# Reading the ZapC surface through edits to an antibody Fv

Let us begin with an arginine. It was the only basic residue in a site otherwise crowded with glutamates, aspartates and patches of nonpolar side chains. That site belonged to our target, the cell division protein ZapC from Idiomarina loihiensis, and facing it was an antibody Fv.

Target sequence: MESESHWLWLFNTESGKLSVKLSDTDVFDTPYKPSQLVNIHFNEQMMDIEDATTFQIVSETLEAYPADKMPCAPQNAALNATAWCRFGRPQMPQSWHFQKSDISEWPLERRLCELNSGFDQGLFLILDTDDEFATCLLLSEGMQLSAIKSLRQYHVIKVTLNRLLPATVDLALSAQSNWGQQLA

Starting design: VH: QIQLVQSGSELKKPGASVKVSCKASGYTFTDYYMQWVRQAPGQGLEWIGWISPKNGKPKYAEDFKGRFVFSLDTSVSTAYLQISSLKAEDTAVYFCARSGRWLFGKYAMDYWGQGTTVTVSS VL: DIQMTQSPSFLSASVGDRVTITCRASQDISRYLAWYQQKPGQPPKLLIYAASLLQSGVPDRFSGSGSGTDYTLTISSLQAEDVAVYYCQQYWSNPLTFGGGTKVEIK

Backbone model:
């Protein structure tokens, strides 16, 4: 993976969104606006080693999956995950959008999950868990939550663990290992 | 300043019980997991488990399920380890340590208590 | 369970030497690895988390590297105060597991 020691956090003056300057000519826009963020009083700010490590870990985690089974480029998900981990405003739980599962415990190594709203089922990256809740970043290209509400790609939602479903991509991989046997 | 202060050393006989306390200060107790780790004399570190102070739910390593019980008193920012039916092989230093959330490298044991020596002998 | 194998178990080096300690996981742990230093009669102290991130207050002569299953702690210039046992620890999956330790001494 490429070095990110020269990447800069900034706000895009046209969109008002948090962005990453990757080079003199290449700027990556996150979907996040200031109202969703904290610690944002800066013009430009260098990514630090913690940001770089988050980017690398998320990239490696997602690159382990077959590309045709992923709804997003791993690098795009990694940039947005890094942005949220650094600047995301703490979420209140919004579990009511999602159907309950039988899950009472979630394996520490399971970084992907699915959530089912009854209207749609989306693939998520788990950014954080605290034994009660999971903070989940949407990898799928949007997800209908209700008749009038949807969640856009890379947006973050917090749910109780009993809403988490095993990711379909992980179940497919369990045919090659005992990984999937830890789910239930 | 972040501090974990454990209760004093204990000398016990086989079959007895012990309760080790770990009082936290200098941070918001409910924002961090409490870990328990033991070290037998001359041995390495062995993870016992953790407890979430938000909901009191513990996770134990398989070898420690049963006789080892974690608990909390959030009103005084204190975690407890209780060991019942003590055996000679439970002789060790028992550490508490806090940790943050596990994903993205924030889950490490960044502050440790001083340790509590539990000695089990006839 | 993920086994963590440290090597060497023991090393002796002179002040100023570059010291390298390795840690191998029995499966890919994706940089979910910490390094601890334990001096005699003291609790462990966190040095490195996420394989390469230096904990606040730790001298920059300590560094960590690696990915997948193979990880390294490096002390660029050994000091007398670095005499300790060093442990790696994975936090990729439960149960959390430690390496067997590496005892570092001064010649």
């Amino acid at each position: 993976m490429e070095s990110e020691s020269h990447w800069l956090w900034l706000f895009n003056t046209e969109s008002g969104k948090l962005s990453v300057k990757l080079s003199d000519t290449d700027v990556f826009d996150t979907p996040y606006k200031p109202s969703q963020l904290v610690n944002i009083h800066f013009n430009e700010q260098m990514m630090d080693i913690e940001d770089a490590t988050t980017f690398q870990i998320v990239s490696e985690t997602l690159e382990a999956y077959p590309a045709d089974k992923m709804p997003c480029a791993p690098q795009n998900a990694a940039l947005n995950a890094t942005a949220w981990c650094r600047f995301g405003r703490p979420q209140m739980p919004q579990s009511w959008h999602f159907q309950k599962s039988d899950i009472s415990e979630w394996p520490l190594e399971r970084r992907l999950c699915e959530l089912n709203s009854g209207f749609d089922q989306g693939l998520f990256l788990i950014l954080d868990t605290d034994d009660e809740f999971a903070t989940c970043l949407l990898l799928s290209e949007g997800m209908q939550l209700s008749a009038i509400k949807s969640l856009r790609q890379y947006h973050v939602i917090k749910v109780t663990l009993n809403r988490l479903l095993p990711a379909t991509v992980d179940l497919a991989l369990s045919a090659q290992s005992n990984w999937g046997q830890q789910l239930a | 300043q972040i501090q974990l202060v454990q209760s004093g050393s204990e000398l016990k006989k086989p079959g007895a019980s012990v309760k080790v306390s770990c009082k936290a200060s200098g941070y918001t107790f409910t924002d961090y997991y409490m870990q328990w780790v033991r070290q037998a004399p001359g041995q390495g570190l062995e993870w016992i488990g953790w407890i979430s102070p938000k909901n009191g739910k513990p996770k134990y390593a398989e070898d420690f399920k049963g006789r080892f019980v974690f608990s909390l008193d959030t009103s005084v920012s204190t975690a407890y380890l209780q060991i019942s039916s003590l055996k000679a092989e439970d002789t060790a230093v028992y550490f508490c340590a806090r940790s943050g959330r596990w994903l993205f490298g924030k889950y490490a044991m960044d502050y440790w208590g001083q340790g509590t020596t539990v000695t089990v002998s006839s | 369970d993920i086994q963590m194998t440290q090597s060497p178990s023991f090393l002796s080096a002179s002040v100023g030497d570059r010291v390298t300690i390795t840690c191998r996981a029995s499966q890919d742990i994706s940089r979910y690895l910490a390094w601890y230093q334990q001096k005699p009669g003291q609790p462990p102290k966190l040095l490195i988390y996420a394989a390469s991130l230096l904990q606040s207050g730790v001298p920059d002569r300590f560094s960590g590297s690696g990915s997948g299953t193979d990880y390294t702690l490096t002390i660029s210039s050994l000091q007398a105060e670095d005499v300790a046992v060093y442990y790696c620890q994975q936090y990729w999956s439960n149960p959390l597991t430690f390496g067997g330790g590496t005892k570092v001494e001064i010649k």

Every structure and every effect on binding here was computed from models of the complex, and none was measured. Binder residues carry HC or LC for heavy or light chain, while unprefixed residues, such as our arginine, R111, belong to ZapC. Numbering is sequential along each chain. Each trial was built on the running best and compared with it.

## Trial 1: HC N55R

We start in CDR-H2, where HC N55 only grazed the acidic loop residues D131 and E132. The edit put an arginine there.

It was predicted to be severely damaging. No reliable pose emerged, so there were no new contacts to interpret. A positive charge beside two carboxylates sounds attractive, but the long side chain may simply not have fitted.

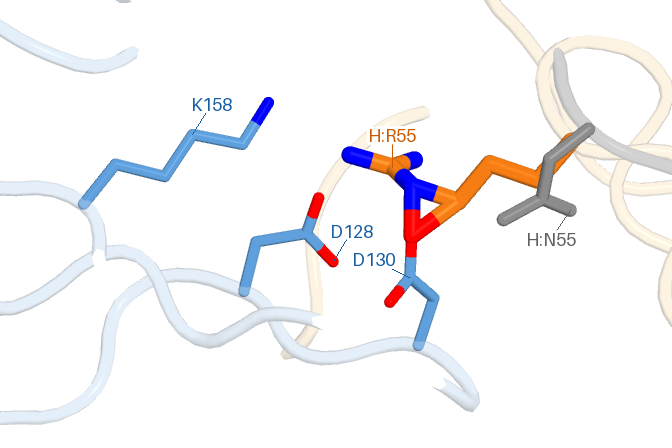
HC N55R with target D128, D130 and K158, showing the old side chain in gray, the new one in orange and target residues in blue. Here and below, any dashes link polar atoms that lie close in one sampled model; some don't hold up in repeat predictions, and the text doesn't count them.

## Trial 2: HC N55S

The same asparagine, at the fringe of D131 and E132, next became a small, polar serine.

This variant ranked about level with the start, which stayed the running best. The Fv adopted a different pose, with the serine just brushing D130. Apparently one marginal contact had been traded for another.

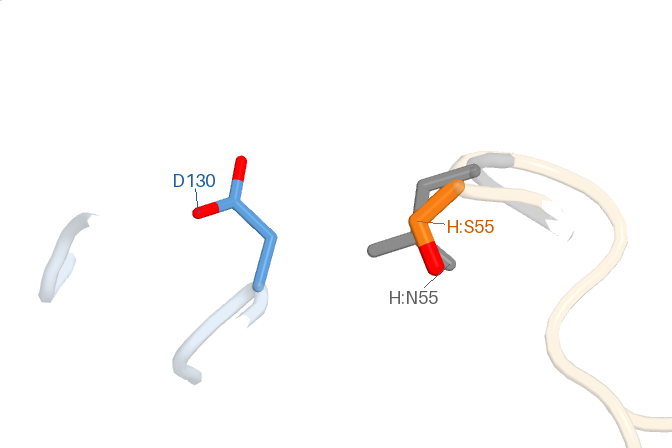
HC N55S with target D130.

## Trial 3: HC N55T

Now consider threonine in place of HC N55 and its faint contacts with D131 and E132.

The design ranked far higher and became the running best. HC T55 hydrogen-bonded to D131 and rested against both acidic residues. Elsewhere, HC K106 gained a salt bridge to D128, while HC F104 left C85 and LC W92 lost a backbone hydrogen bond with R111. Threonine shares serine's hydroxyl, so its extra methyl group probably supplied packing and helped orient that hydroxyl, without the bulk of arginine.

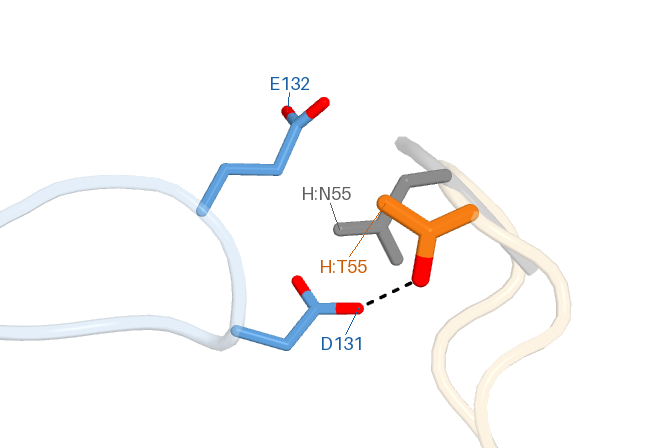
HC N55T with target D131 and E132.

## Trial 4: HC W102K + LC Y32E

With HC T55 carried forward, two aromatic residues were exchanged for charged ones. HC W102 in CDR-H3 had leaned on E50 in a target helix, and LC Y32 in CDR-L1 had lain against R111 and hydrogen-bonded to it.

The pair was predicted to be tolerated, and the running best stood. LC E32 formed a salt bridge with R111, whereas HC K102 hardly reached D128. New polar links appeared to E50, D131 and E132, but HC L103 and HC F104 gave up some packing. Those gains and losses plausibly cancelled.

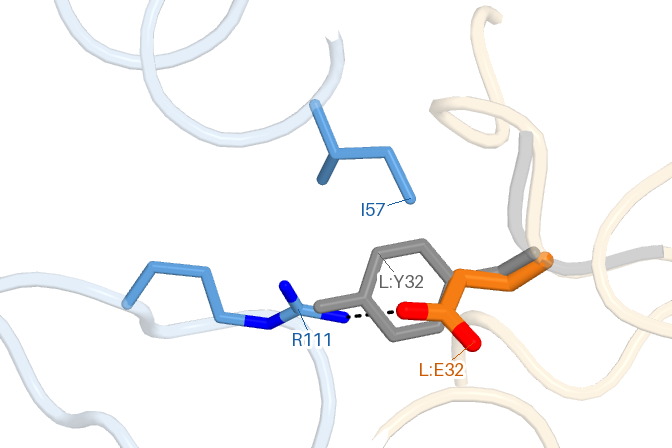
LC Y32E with target I57 and R111.

## Trial 5: LC Y32D + LC W92F

Here two neighbors of our arginine changed together. LC Y32 had held R111 through packing and a hydrogen bond. LC W92, in CDR-L3, had covered E109 and R111 and shared a backbone-to-backbone hydrogen bond with E109.

This combination ranked far lower and was dropped. LC D32 did make a salt bridge to R111, but LC F92 kept only the packing against E109. The pose shifted, and the losses included the HC T55 hydrogen bond to D131. Perhaps the short aspartate could reach R111 only by displacing the Fv, although neither edit was tested alone.

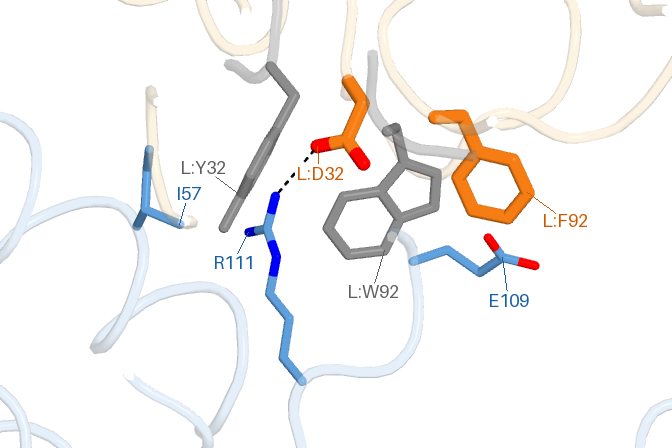
LC Y32D + LC W92F with target I57, E109 and R111.

## Trial 6: HC F104W

Back in CDR-H3, HC F104 had nestled among the helical residues T54, I57 and V58. The edit enlarged its ring to that of tryptophan.

The prediction was heavily damaging, and phenylalanine stayed. The complex could no longer be placed with confidence. A reasonable inference is that this largely nonpolar patch had room for a phenyl ring but not for an indole.

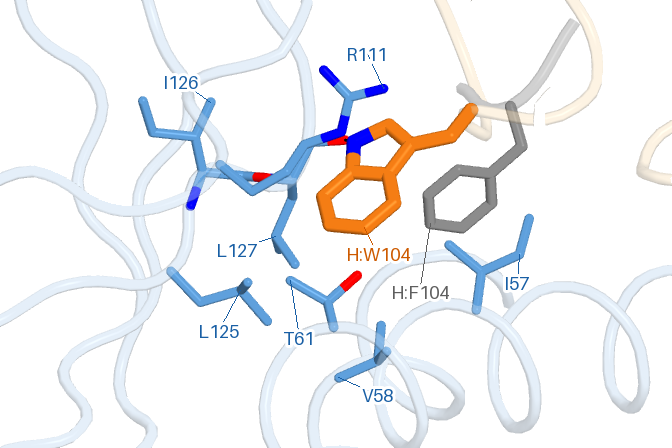
HC F104W with target I57, V58, T61, R111, L125, I126 and L127.

## Trial 7: HC K57N + LC W92H

HC K57 in CDR-H2 had made only glancing contact with S104 and D131, and it became asparagine. Histidine meanwhile replaced LC W92, the partner of E109 and R111.

The ranking was essentially unchanged, and neither edit was kept. HC N57 packed against D131 and hydrogen-bonded to it, while LC H92 retained just the packing with E109. A closer fit at one loop may have offset a looser fit at the other.

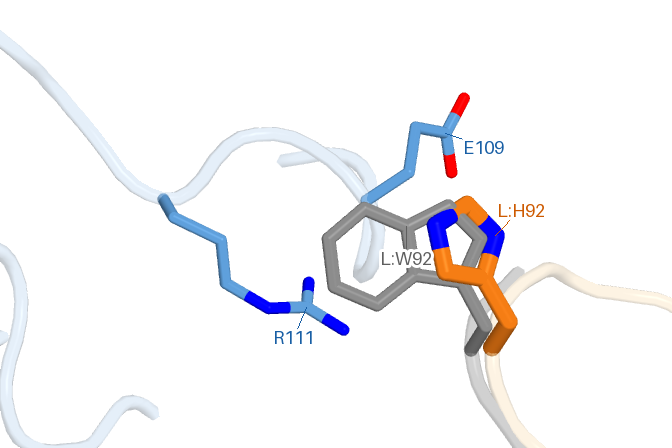
LC W92H with target E109 and R111.

## Trial 8: LC L53I + LC W92Y

In CDR-L2, LC L53 had lain across the helical residues I49, E50 and T53. It became isoleucine, while tyrosine took the place of LC W92 beside E109 and R111.

Together the edits were predicted to be advantageous, and both entered the running best. LC I53 touched the same three residues as leucine had. LC Y92 rested on E109, without the backbone hydrogen bond or the R111 packing. These contacts did not explain the gain, and we cannot credit either edit alone.

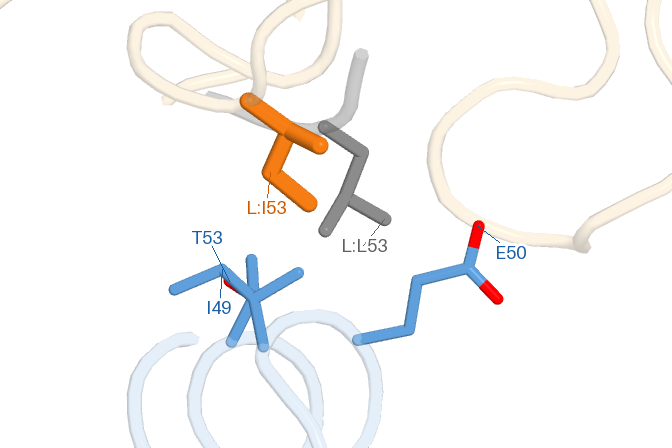
LC L53I with target I49, E50 and T53.

## Trial 9: HC K59N

HC K59 in CDR-H2 had formed a salt bridge with E105 in a target loop. The edit substituted a shorter, neutral asparagine.

The variant ranked lower, so lysine remained. HC N59 found no steady partner on ZapC. Some contacts appeared elsewhere, including HC W102 against T54, but they seemingly did not make up for the missing charge pair.

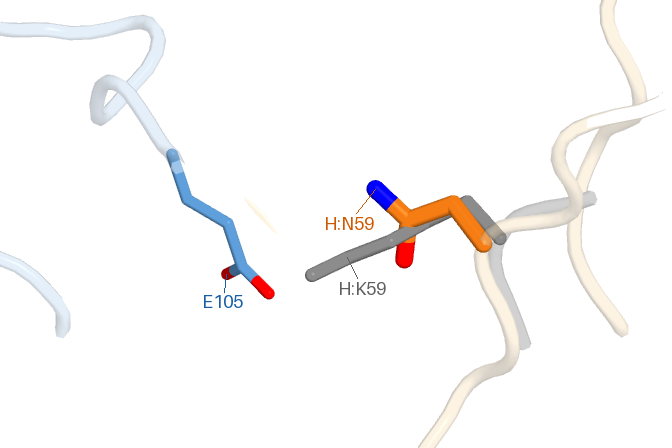
HC K59N with target E105.

## Trial 10: LC A50T

Turn now to LC A50 in CDR-L2, which had just skimmed T53. Threonine added a hydroxyl and a methyl group to it.

This edit was predicted to be strongly damaging and was set aside. With no trustworthy pose, the cause remained uncertain. A branched side chain so near the helix may have crowded it.

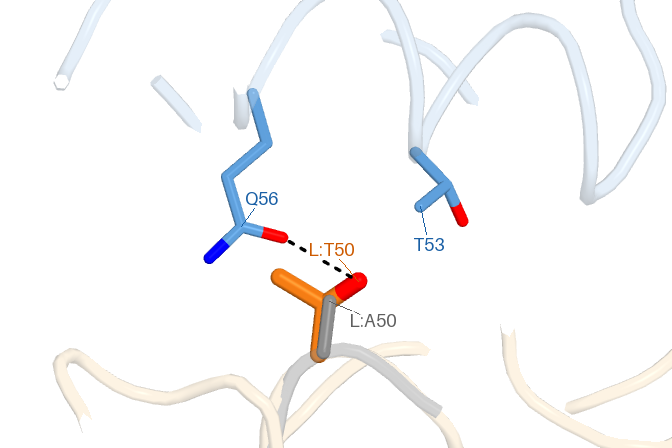
LC A50T with target T53 and Q56.

## Trial 11: LC N94F

LC N94 in CDR-L3 had sat against the loop residue L108. Phenylalanine replaced it.

The result ranked higher and took over as the running best. LC F94 also lay against L108, and a nonpolar ring probably suited that leucine better than an amide had. HC Y33, HC W50 and HC K57 gained contacts with D131 as well, so part of the benefit may have been indirect.

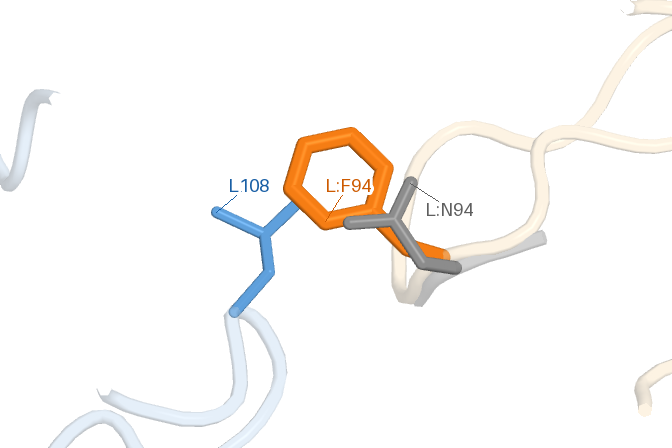
LC N94F with target L108.

## Trial 12: LC S93I

Right next door, LC S93 had been in contact with E109. Here too a polar residue became nonpolar, this time isoleucine.

The design ranked far below the running best, and serine was retained. No dependable arrangement of the complex was found. Presumably a bulky, branched hydrocarbon fitted poorly beside the glutamate, or disturbed the shape of CDR-L3.

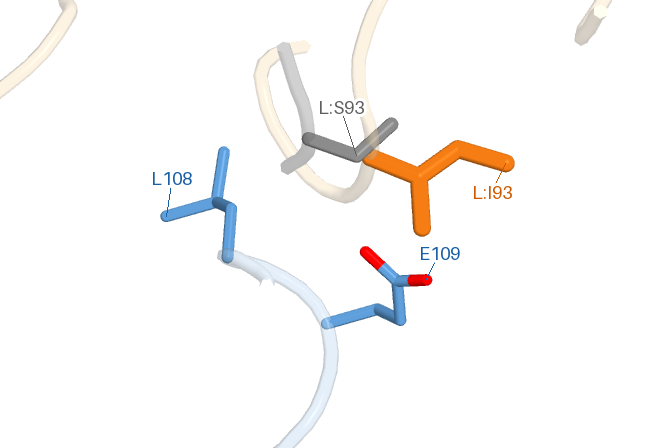
LC S93I with target L108 and E109.

## Trial 13: HC W102R

By this point HC W102 was lying against both E50 and T53. The edit exchanged it for arginine.

That was predicted to be damaging, and tryptophan kept its place. HC R102 packed against E50 and formed a salt bridge with it, but lost T53. Meanwhile HC R101 lost its own bridge to E50, and HC F104 came away from C85. The new arginine may therefore have taken its neighbor's partner while sacrificing packing. Lysine had been tolerated here, though in an earlier design and alongside another edit.

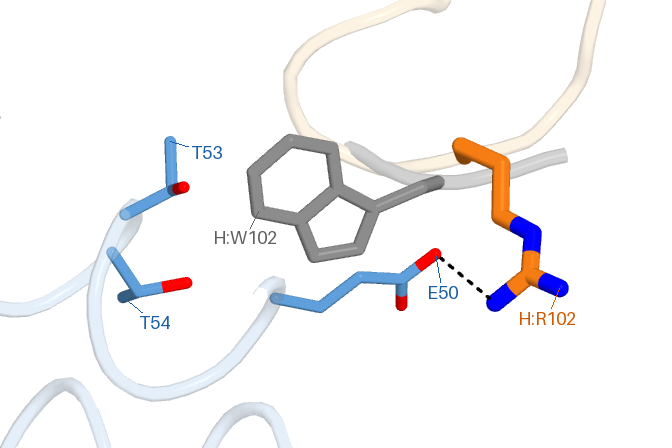
HC W102R with target E50, T53 and T54.

## Trial 14: LC I53P

LC I53, which had spanned I49, E50 and T53, became proline.

The edit was predicted to be tolerated, leaving the running best as it was. Proline met the same three residues, which suggested that several aliphatic shapes could serve here. Contacts elsewhere were reshuffled, with HC W50 replacing LC F94 against L108.

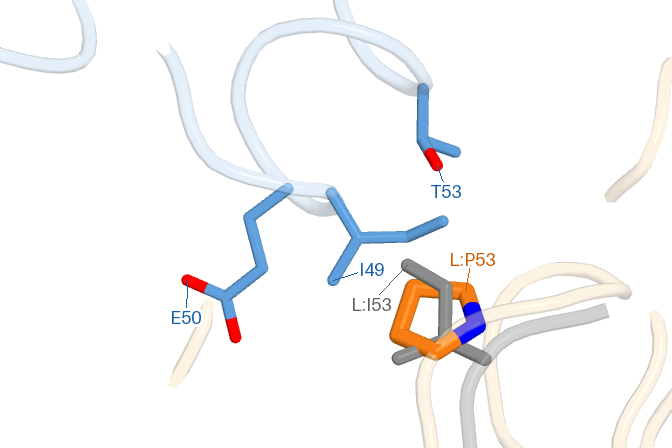
LC I53P with target I49, E50 and T53.

## The resulting design

The overall best carried HC N55T + LC L53I + LC W92Y + LC N94F. It ranked far higher than the start, and its interface was predicted with confidence.

Final design: VH: QIQLVQSGSELKKPGASVKVSCKASGYTFTDYYMQWVRQAPGQGLEWIGWISPKTGKPKYAEDFKGRFVFSLDTSVSTAYLQISSLKAEDTAVYFCARSGRWLFGKYAMDYWGQGTTVTVSS VL: DIQMTQSPSFLSASVGDRVTITCRASQDISRYLAWYQQKPGQPPKLLIYAASILQSGVPDRFSGSGSGTDYTLTISSLQAEDVAVYYCQQYYSFPLTFGGGTKVEIK

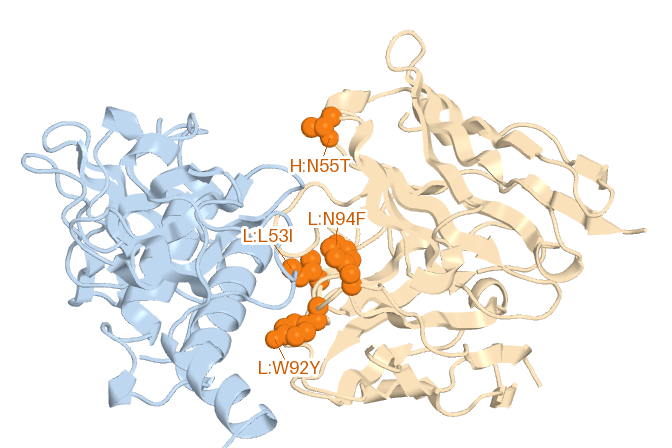
The whole final complex, with ZapC in pale blue, the binder in pale orange and the side chains that differ from the start as orange spheres.

## What ZapC wanted from a binder

So what should we take away? At the acidic loop, the predictions favored hydrogen bonds converging on D131, from HC Y33, HC S52 and a compact threonine at HC 55. Basic side chains complemented other acids, with HC R101 meeting E50, HC K106 meeting D128 and LC R31 meeting E60. Lysine was also preferred to asparagine at HC 59, although its bridge to E105 was not among the final contacts.

Along the helical surface, the models favored phenylalanine at HC 104, tryptophan at HC 102, a small alanine at LC 50 and an aliphatic residue at LC 53. Around our arginine, the best design placed tyrosines at LC 32 and LC 92, with serine at LC 93 beside E109 and phenylalanine at LC 94 against L108.

The predictions argued against arginine at HC 55 or HC 102, however inviting the nearby acids looked, and against the pairing LC Y32D + LC W92F. They also strongly disfavored the extra bulk tried at HC 104, LC 50 and LC 93.